# Mutating a helical minibinder against an actinomycete GAF domain protein

The starting design is a 68-residue minibinder with three helices, set against a GAF domain-containing protein from Actinomycetes.

Target: MSELVASQATVERRLLQSVVDVARYAFGAAASSIFLVDPATGELVFEAVSGQGGSRLVGTRFPPGTGIAGWVASSGQSLLVDDLSASPQFARDAAASTDYVPNSLMAAPLFTADGVIGVLEVLDRGATAVRVTADVELFDLLADQAAIGLELLTRLRLGGMDQRSDRALRLLEAVESMLATSHG

Starting design: GLSEEQKAIIIPLLALFDILFYFRDLLSEEAREKLEEKYKKFKEKYGEETIEEVKEEYRKYIDEEKKR

Predicted complex (target, then binder):
Amino acid sequence: MSELVASQATVERRLLQSVVDVARYAFGAAASSIFLVDPATGELVFEAVSGQGGSRLVGTRFPPGTGIAGWVASSGQSLLVDDLSASPQFARDAAASTDYVPNSLMAAPLFTADGVIGVLEVLDRGATAVRVTADVELFDLLADQAAIGLELLTRLRLGGMDQRSDRALRLLEAVESMLATSHG
Amino acid sequence: GLSEEQKAIIIPLLALFDILFYFRDLLSEEAREKLEEKYKKFKEKYGEETIEEVKEEYRKYIDEEKKR
Repeated sequence: MSELVASQATVERRLLQSVVDVARYAFGAAASSIFLVDPATGELVFEAVSGQGGSRLVGTRFPPGTGIAGWVASSGQSLLVDDLSASPQFARDAAASTDYVPNSLMAAPLFTADGVIGVLEVLDRGATAVRVTADVELFDLLADQAAIGLELLTRLRLGGMDQRSDRALRLLEAVESMLATSHG
Repeated sequence: GLSEEQKAIIIPLLALFDILFYFRDLLSEEAREKLEEKYKKFKEKYGEETIEEVKEEYRKYIDEEKKR
């Protein structure tokens, strides 16, 4: 077998797409997206989308600090908002420009050694989601999957690999905890 | 049948394992050993048959998504 050489960019896209597909499935959501922060401009760039809007949104850019995703990117804190009509931080015009305005949103940062490089979002999670506390833990796990995958792909090019083992070990410890408690 | 809790947890964990196994050559020997250990525990907790059922359900979900 020779897997036809997939470019690193292609593997990166498949990784991020897998994460948003898994997030949408796990939460029964209307949509899930990953934004990456353009390091040169600070803009939020749609890099992967599952659900409403679909792949047509990929490449769409929002100004730095836009909406809840912008707040998560700058603060490094996860956020769950069950009623966006009451949230002054929700960038309603930006959501409308994507042809879908959600009522609820979960967002978590993609943390790496270089800081927050992106944001995972889930829009309008469904009634089949687990309890709120377990939802946050599972959602953070998915964001961490994207982050470690990107670190491993990026650091391949730079040759500095052993730091990734420590992060992988910490994520595997989190898995053990989830297996022991199931929820919350 | 599978509980909604089992469905909500199994696919995210499988995805994490897939990522780590894909990159296994970049991991230390300690991390690879822990990866194998935790994957074994995951399979023991849920059972191979349950995991395969959830994987197939997820594959059908993804296939329907691609038709859009």

The binder's first helix lies along a largely hydrophobic surface that includes target Val22, Leu152 and Leu172, with polar Gln145 in its midst. The second helix follows the target from Ser165 to Leu179, and the third sits by target Asp21, Arg24 and Tyr25.

All structures and outcomes here are predictions from a structural model, and none has been verified by experiment. Each variant mutates the binder and is compared with the parent sequence, the best design up to that point.

## Leu26→Gln

Problem: Binder Leu26, at the end of the first helix, rests against target Leu152. What does a polar amide do here?

Solution: The variant ranks higher and becomes the parent sequence. Gln26 still touches Leu152 and adds a hydrogen bond to its backbone, which leucine's side chain cannot make. That bond probably explains the gain.

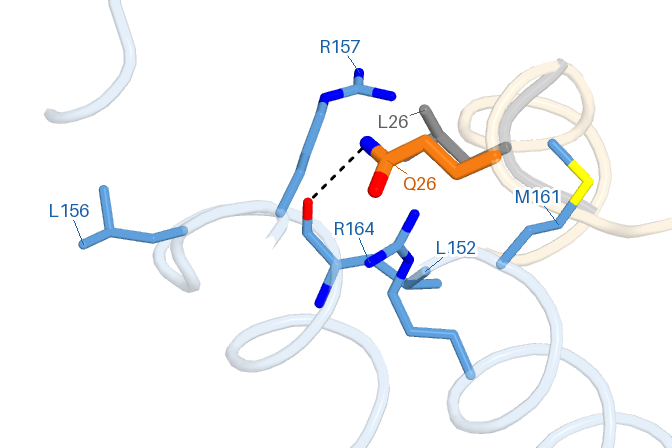
Leu26→Gln near target Leu152, Met161 and Arg164, with the old side chain in gray, the new one in orange and target residues in blue. Throughout, dashed lines are the polar contacts of just the one model drawn; the text follows the consensus of the predictions, so the two can differ.

## Ile11→Asp

Problem: Ile11, in the first helix, lies against target Val22 and Tyr25. How does aspartate fare?

Solution: It ranks far lower and is dropped. Asp11 touches target Met178 instead, and binder Gln26 loses its packing against Leu152. A short, charged side chain is probably a poor cover for the valine and aromatic ring.

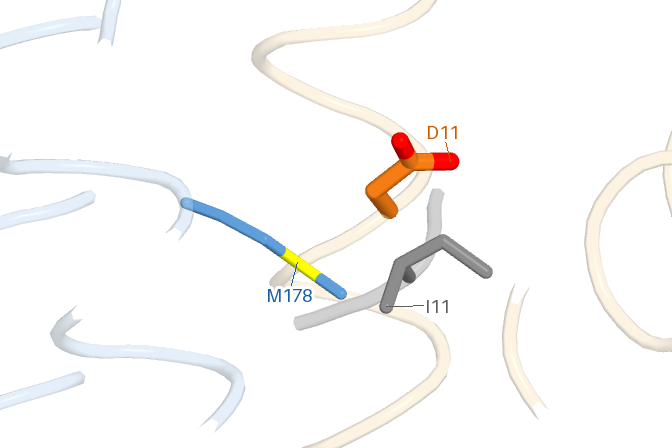
Ile11→Asp with target Met178, the old binder overlaid on the new pose.

## Lys34→Val

Problem: Lys34 reaches from the second helix to target Leu169. What happens with a compact hydrophobic residue?

Solution: This variant ranks lower, so Lys34 stays. The binder shifts, leaving Val34 against target Asp144. Lysine's long hydrocarbon stem may reach Leu169 where valine cannot, and valine is also less comfortable in a helix.

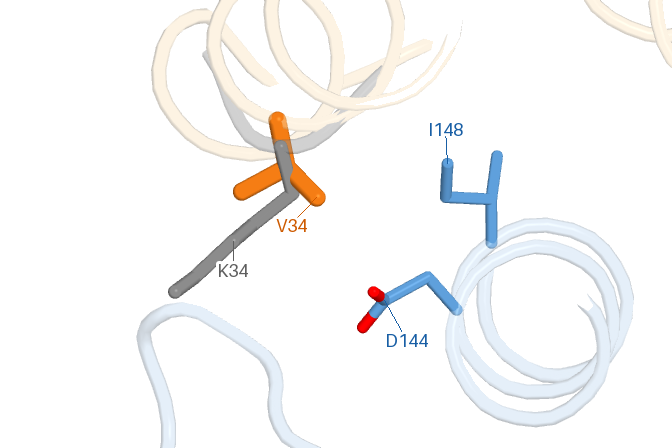
Lys34→Val with target Asp144 and Ile148, the old binder overlaid on the new pose.

## Ile10→Met

Problem: Ile10, early in the first helix, has no steady contact with the target. Does methionine change anything?

Solution: The design ranks far higher, and Met10 joins the parent sequence. The pose shifts and Met10 meets target Leu179. Nearby, binder Glu5, Gln6 and Ile9 gain contacts with target Ser182, Leu179 and Met178, respectively. The longer, flexible side chain seems to help seat this whole end of the helix.

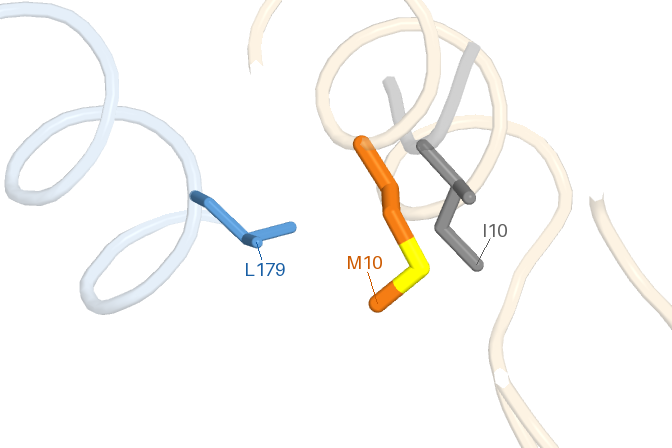
Ile10→Met beside target Leu179.

## Leu20→Ile

Problem: Leu20, in the first helix, sits against target Ala168 and Leu172. Can its isomer stand in?

Solution: The variant ranks far lower and is discarded. The model cannot place it reliably, so no new contacts can be read. Isoleucine branches closer to the backbone, which may spoil a snug fit.

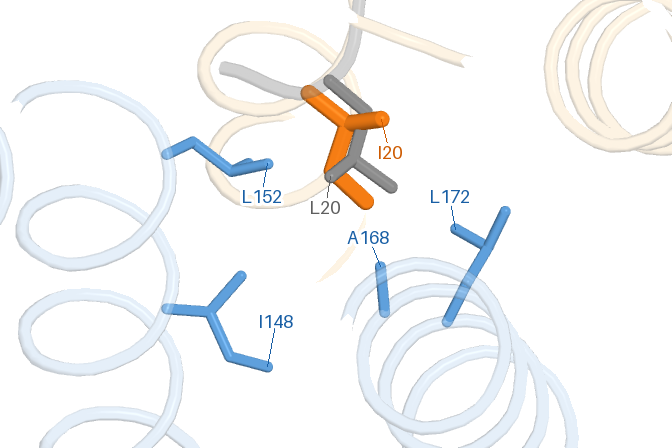
Leu20→Ile with target Ala168 and Leu172, the variant overlaid on the earlier pose.

## Ile9→Thr

Problem: Ile9 now touches target Met178 and Leu179. What follows from a smaller, more polar side chain?

Solution: Threonine ranks lower and is not kept. It makes no steady target contact, and binder Glu5, Gln6 and Met10 lose theirs, although others form farther along the helix. Isoleucine's hydrophobic bulk likely helps hold this end down.

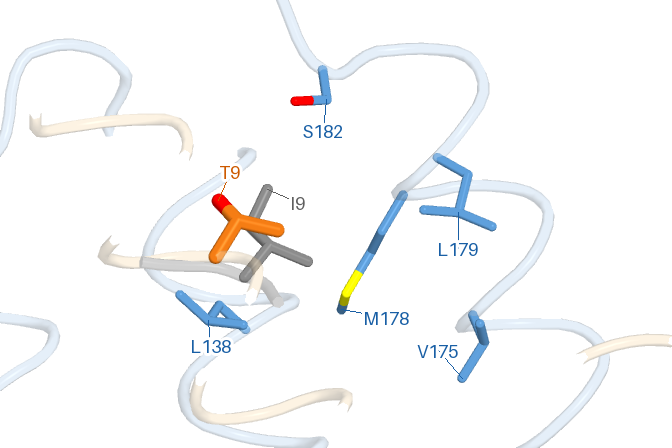
Ile9→Thr near target Val175, Met178 and Leu179.

## Ala15→Asn and Phe17→Tyr

Problem: In the first helix, Ala15 only grazes target Ser18, Val22 and Gln145, while Phe17 leans on target Leu172. What do added polar groups bring?

Solution: Together they rank higher, and both enter the parent sequence. Asn15 hydrogen-bonds to Ser18 and Gln145 and rests against Val22. Tyr17 keeps the Leu172 contact and hydrogen-bonds to target Glu176. Both appear to satisfy polar partners without sacrificing packing, but neither can be credited alone.

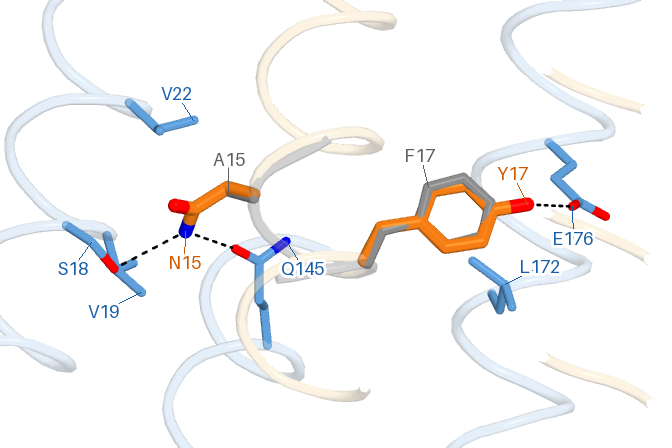
Ala15→Asn and Phe17→Tyr with target Ser18, Val22, Gln145, Leu172 and Glu176.

## Gln26→Ile and Tyr58→Arg

Problem: Gln26 now lies against target Leu152 and Arg155. Tyr58, in the third helix, touches target Asp21, Val22 and Tyr25 and hydrogen-bonds to the Val22 backbone. How does replacing both play out?

Solution: The pair ranks far lower and is set aside. In a different pose, Ile26 touches target Leu152 and Leu156, and its backbone hydrogen-bonds to Arg155. Arg58 finds no steady partner. Losing the tyrosine's contacts is a plausible cause, though the mutations cannot be separated.

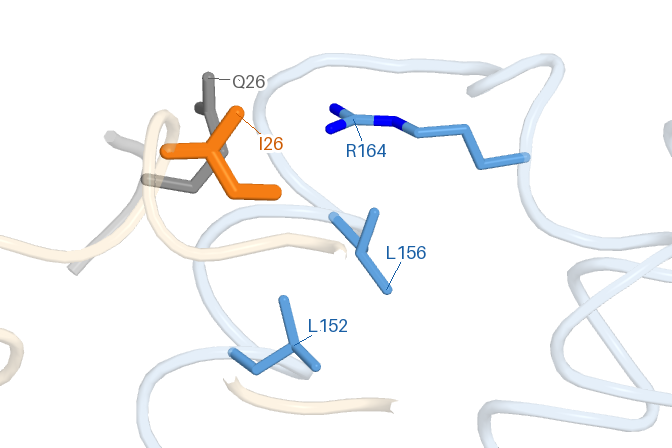
Gln26→Ile with target Leu152, Leu156 and Arg164, the old binder overlaid on the new pose.

## Ile62→Glu

Problem: Ile62, in the third helix, rests on target Asp21. How is glutamate received?

Solution: It ranks far lower, and Ile62 remains. Glu62 has no steady target contact, and the binder shifts, separating its Met10 from target Leu179 and its Ile11 from target Val22. Repulsion from the negatively charged Asp21 is a likely cause.

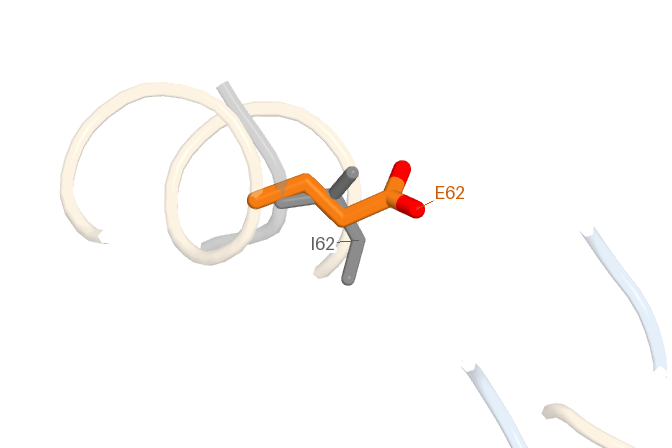
Ile62→Glu, with the old binder overlaid on the new pose and no target residue close enough to draw.

## Pro12→Ala

Problem: Pro12, in the first helix, nestles against target Val22, Leu138 and Leu142, and its backbone hydrogen-bonds to target Gln145. What does alanine do?

Solution: The ranking is about the same, and the parent sequence stands. Ala12 loses the hydrophobic contacts but keeps the backbone bond. That bond may matter more than the ring, or alanine's preference for helices may offset the loss.

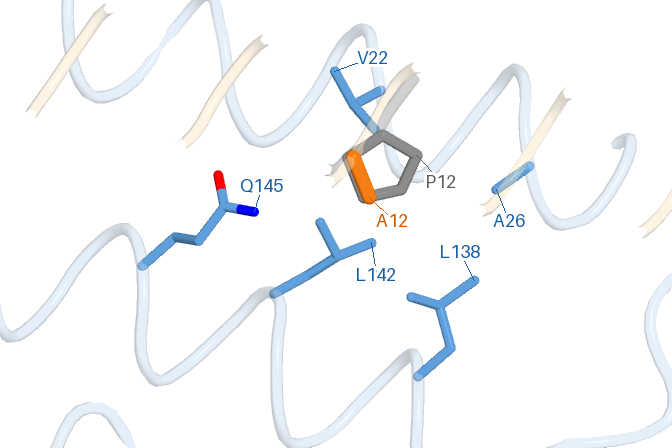
Pro12→Ala among target Val22, Leu138, Leu142 and Gln145.

## Tyr46→Trp

Problem: Tyr46, in the second helix, touches target Leu179. What comes of a larger ring system?

Solution: The variant ranks level with the parent sequence and is not adopted. Trp46 touches the same leucine and finds no new partner, so either aromatic seems adequate.

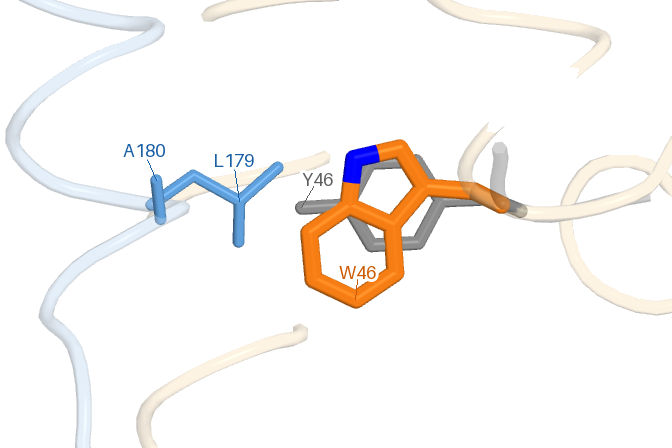
Tyr46→Trp beside target Leu179 and Ala180.

## Leu16→Trp and Tyr61→Trp

Problem: Leu16, in the first helix, contacts target Gln145, Leu171 and Leu172. Tyr61, in the third, lies on target Arg24 and Tyr25. How does tryptophan fare at both?

Solution: The ranking hardly moves, and neither is kept. Trp61 retains the old partners. Trp16 does too, adding target Ile148 and Ala168, with a hydrogen bond to the latter's backbone. However, binder Ile19, Leu20 and Tyr58 lose contacts, so gains and losses may cancel.

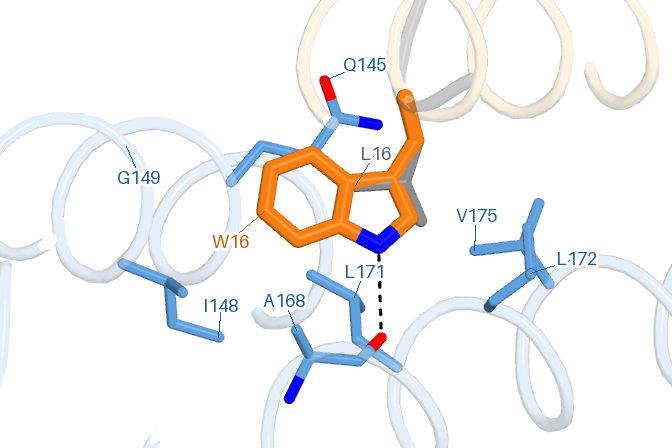
Leu16→Trp among target Gln145, Ile148, Ala168, Leu171 and Leu172.

## Gln26→Asn

Problem: Gln26 touches target Leu152 and Arg155. Does shortening the amide matter?

Solution: The two rank about equally, so glutamine stays. Asn26 hydrogen-bonds to the Leu152 backbone, while binder Leu27 picks up contact with that residue. An amide of either length appears to suit this spot.

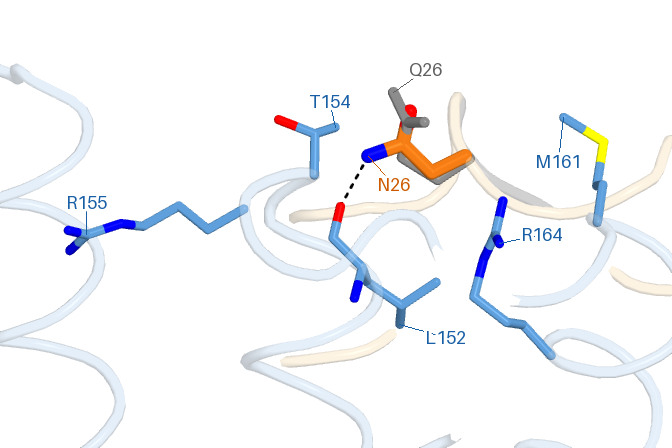
Gln26→Asn near target Leu152 and Arg155.

## Lys45→His and Tyr46→Trp

Problem: In the second helix, Lys45 just brushes target Ala180, and Tyr46 touches target Leu179. What happens when both change?

Solution: The variant ranks much like the parent sequence, which is retained. His45 has no steady target contact, and Trp46 again meets Leu179. Binder Ser3 loses touch with target His183 and Gly184, suggesting that those peripheral contacts contribute little.

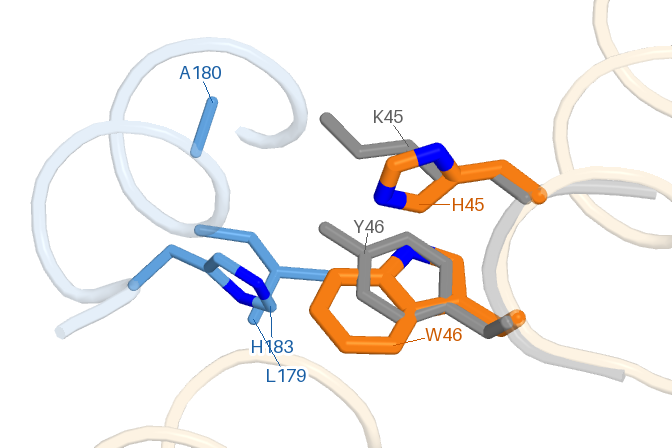
Lys45→His and Tyr46→Trp near target Leu179, Ala180 and His183.

## Asp25→Ala

Problem: Asp25, late in the first helix, has only glancing contact with target Met161. Does removing its charge register?

Solution: The ranking is essentially unchanged, and the mutation is not carried forward. Ala25 likewise only skims Met161, so the position is probably too peripheral to matter much.

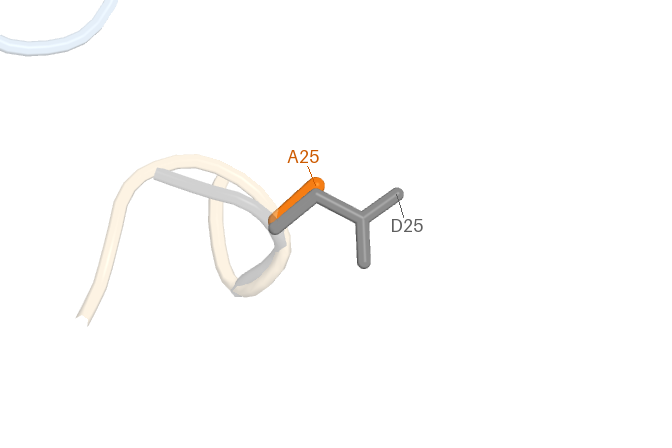
Asp25→Ala, with no target residue close enough to draw.

## Tyr17→His and Tyr46→Glu

Problem: Tyr17 leans on target Leu172 and hydrogen-bonds to target Glu176, while Tyr46 covers target Leu179. How do smaller, more polar residues compare?

Solution: This combination ranks far lower and is rejected. The model finds no dependable placement for it. Stripping hydrophobic cover from both leucines could be responsible, but either mutation might account for the drop.

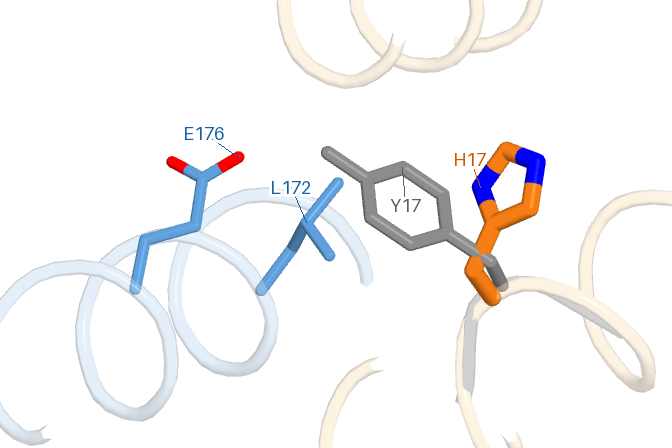
Tyr17→His with target Leu172 and Glu176, the variant overlaid on the earlier pose.

## Lys45→Glu

Problem: Lys45 makes only slight contact with target Ala180. What does reversing its charge do?

Solution: The variant ranks about the same, leaving the parent sequence in place. Like histidine, glutamate makes no steady target contact here, so the position seems tolerant.

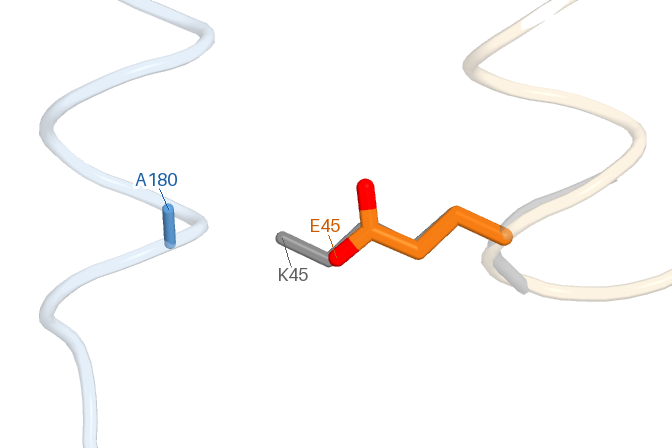
Lys45→Glu near target Ala180.

## The final design

The best design is the variant that introduced Ala15→Asn and Phe17→Tyr on top of Leu26→Gln and Ile10→Met. It ranks far higher than the start, and its interface is predicted with confidence.

Final design: GLSEEQKAIMIPLLNLYDILFYFRDQLSEEAREKLEEKYKKFKEKYGEETIEEVKEEYRKYIDEEKKR

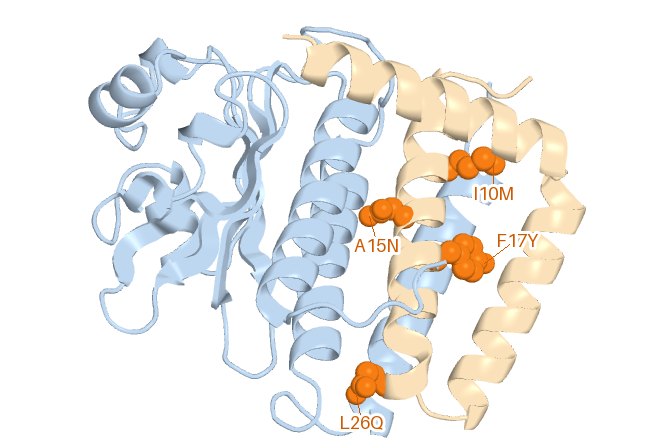
The final complex, with the target in pale blue, the binder in pale orange and side chains that differ from the start as orange spheres.

## What this target wants from a binder

The predictions favor a first helix with well-fitted hydrophobic side chains: Ile9 and Met10 toward target Met178 and Leu179, Ile11 on target Val22 and Tyr25, and Leu20 by target Ala168. They also favor polar groups with a partner in reach: an amide at binder position 26 near the target's Leu152 backbone, and the pairing of Asn15 and Tyr17, which reach target Ser18, Gln145 and Glu176.

On the flanking helices, the favored designs keep the long Lys34 by target Leu169, an aromatic at position 46 by target Leu179, and Tyr58 and Ile62 near target Asp21, though positions 46 and 58 lose their aromatics only in double mutants. Binder positions 12, 25 and 45 tolerate the changes tried, and tryptophan at 46, or at 16 and 61 together, brings no predicted gain.

The predictions argue against acidic residues at binder positions 11 and 62, threonine at 9, valine at 34, and even the seemingly mild switch to isoleucine at 20.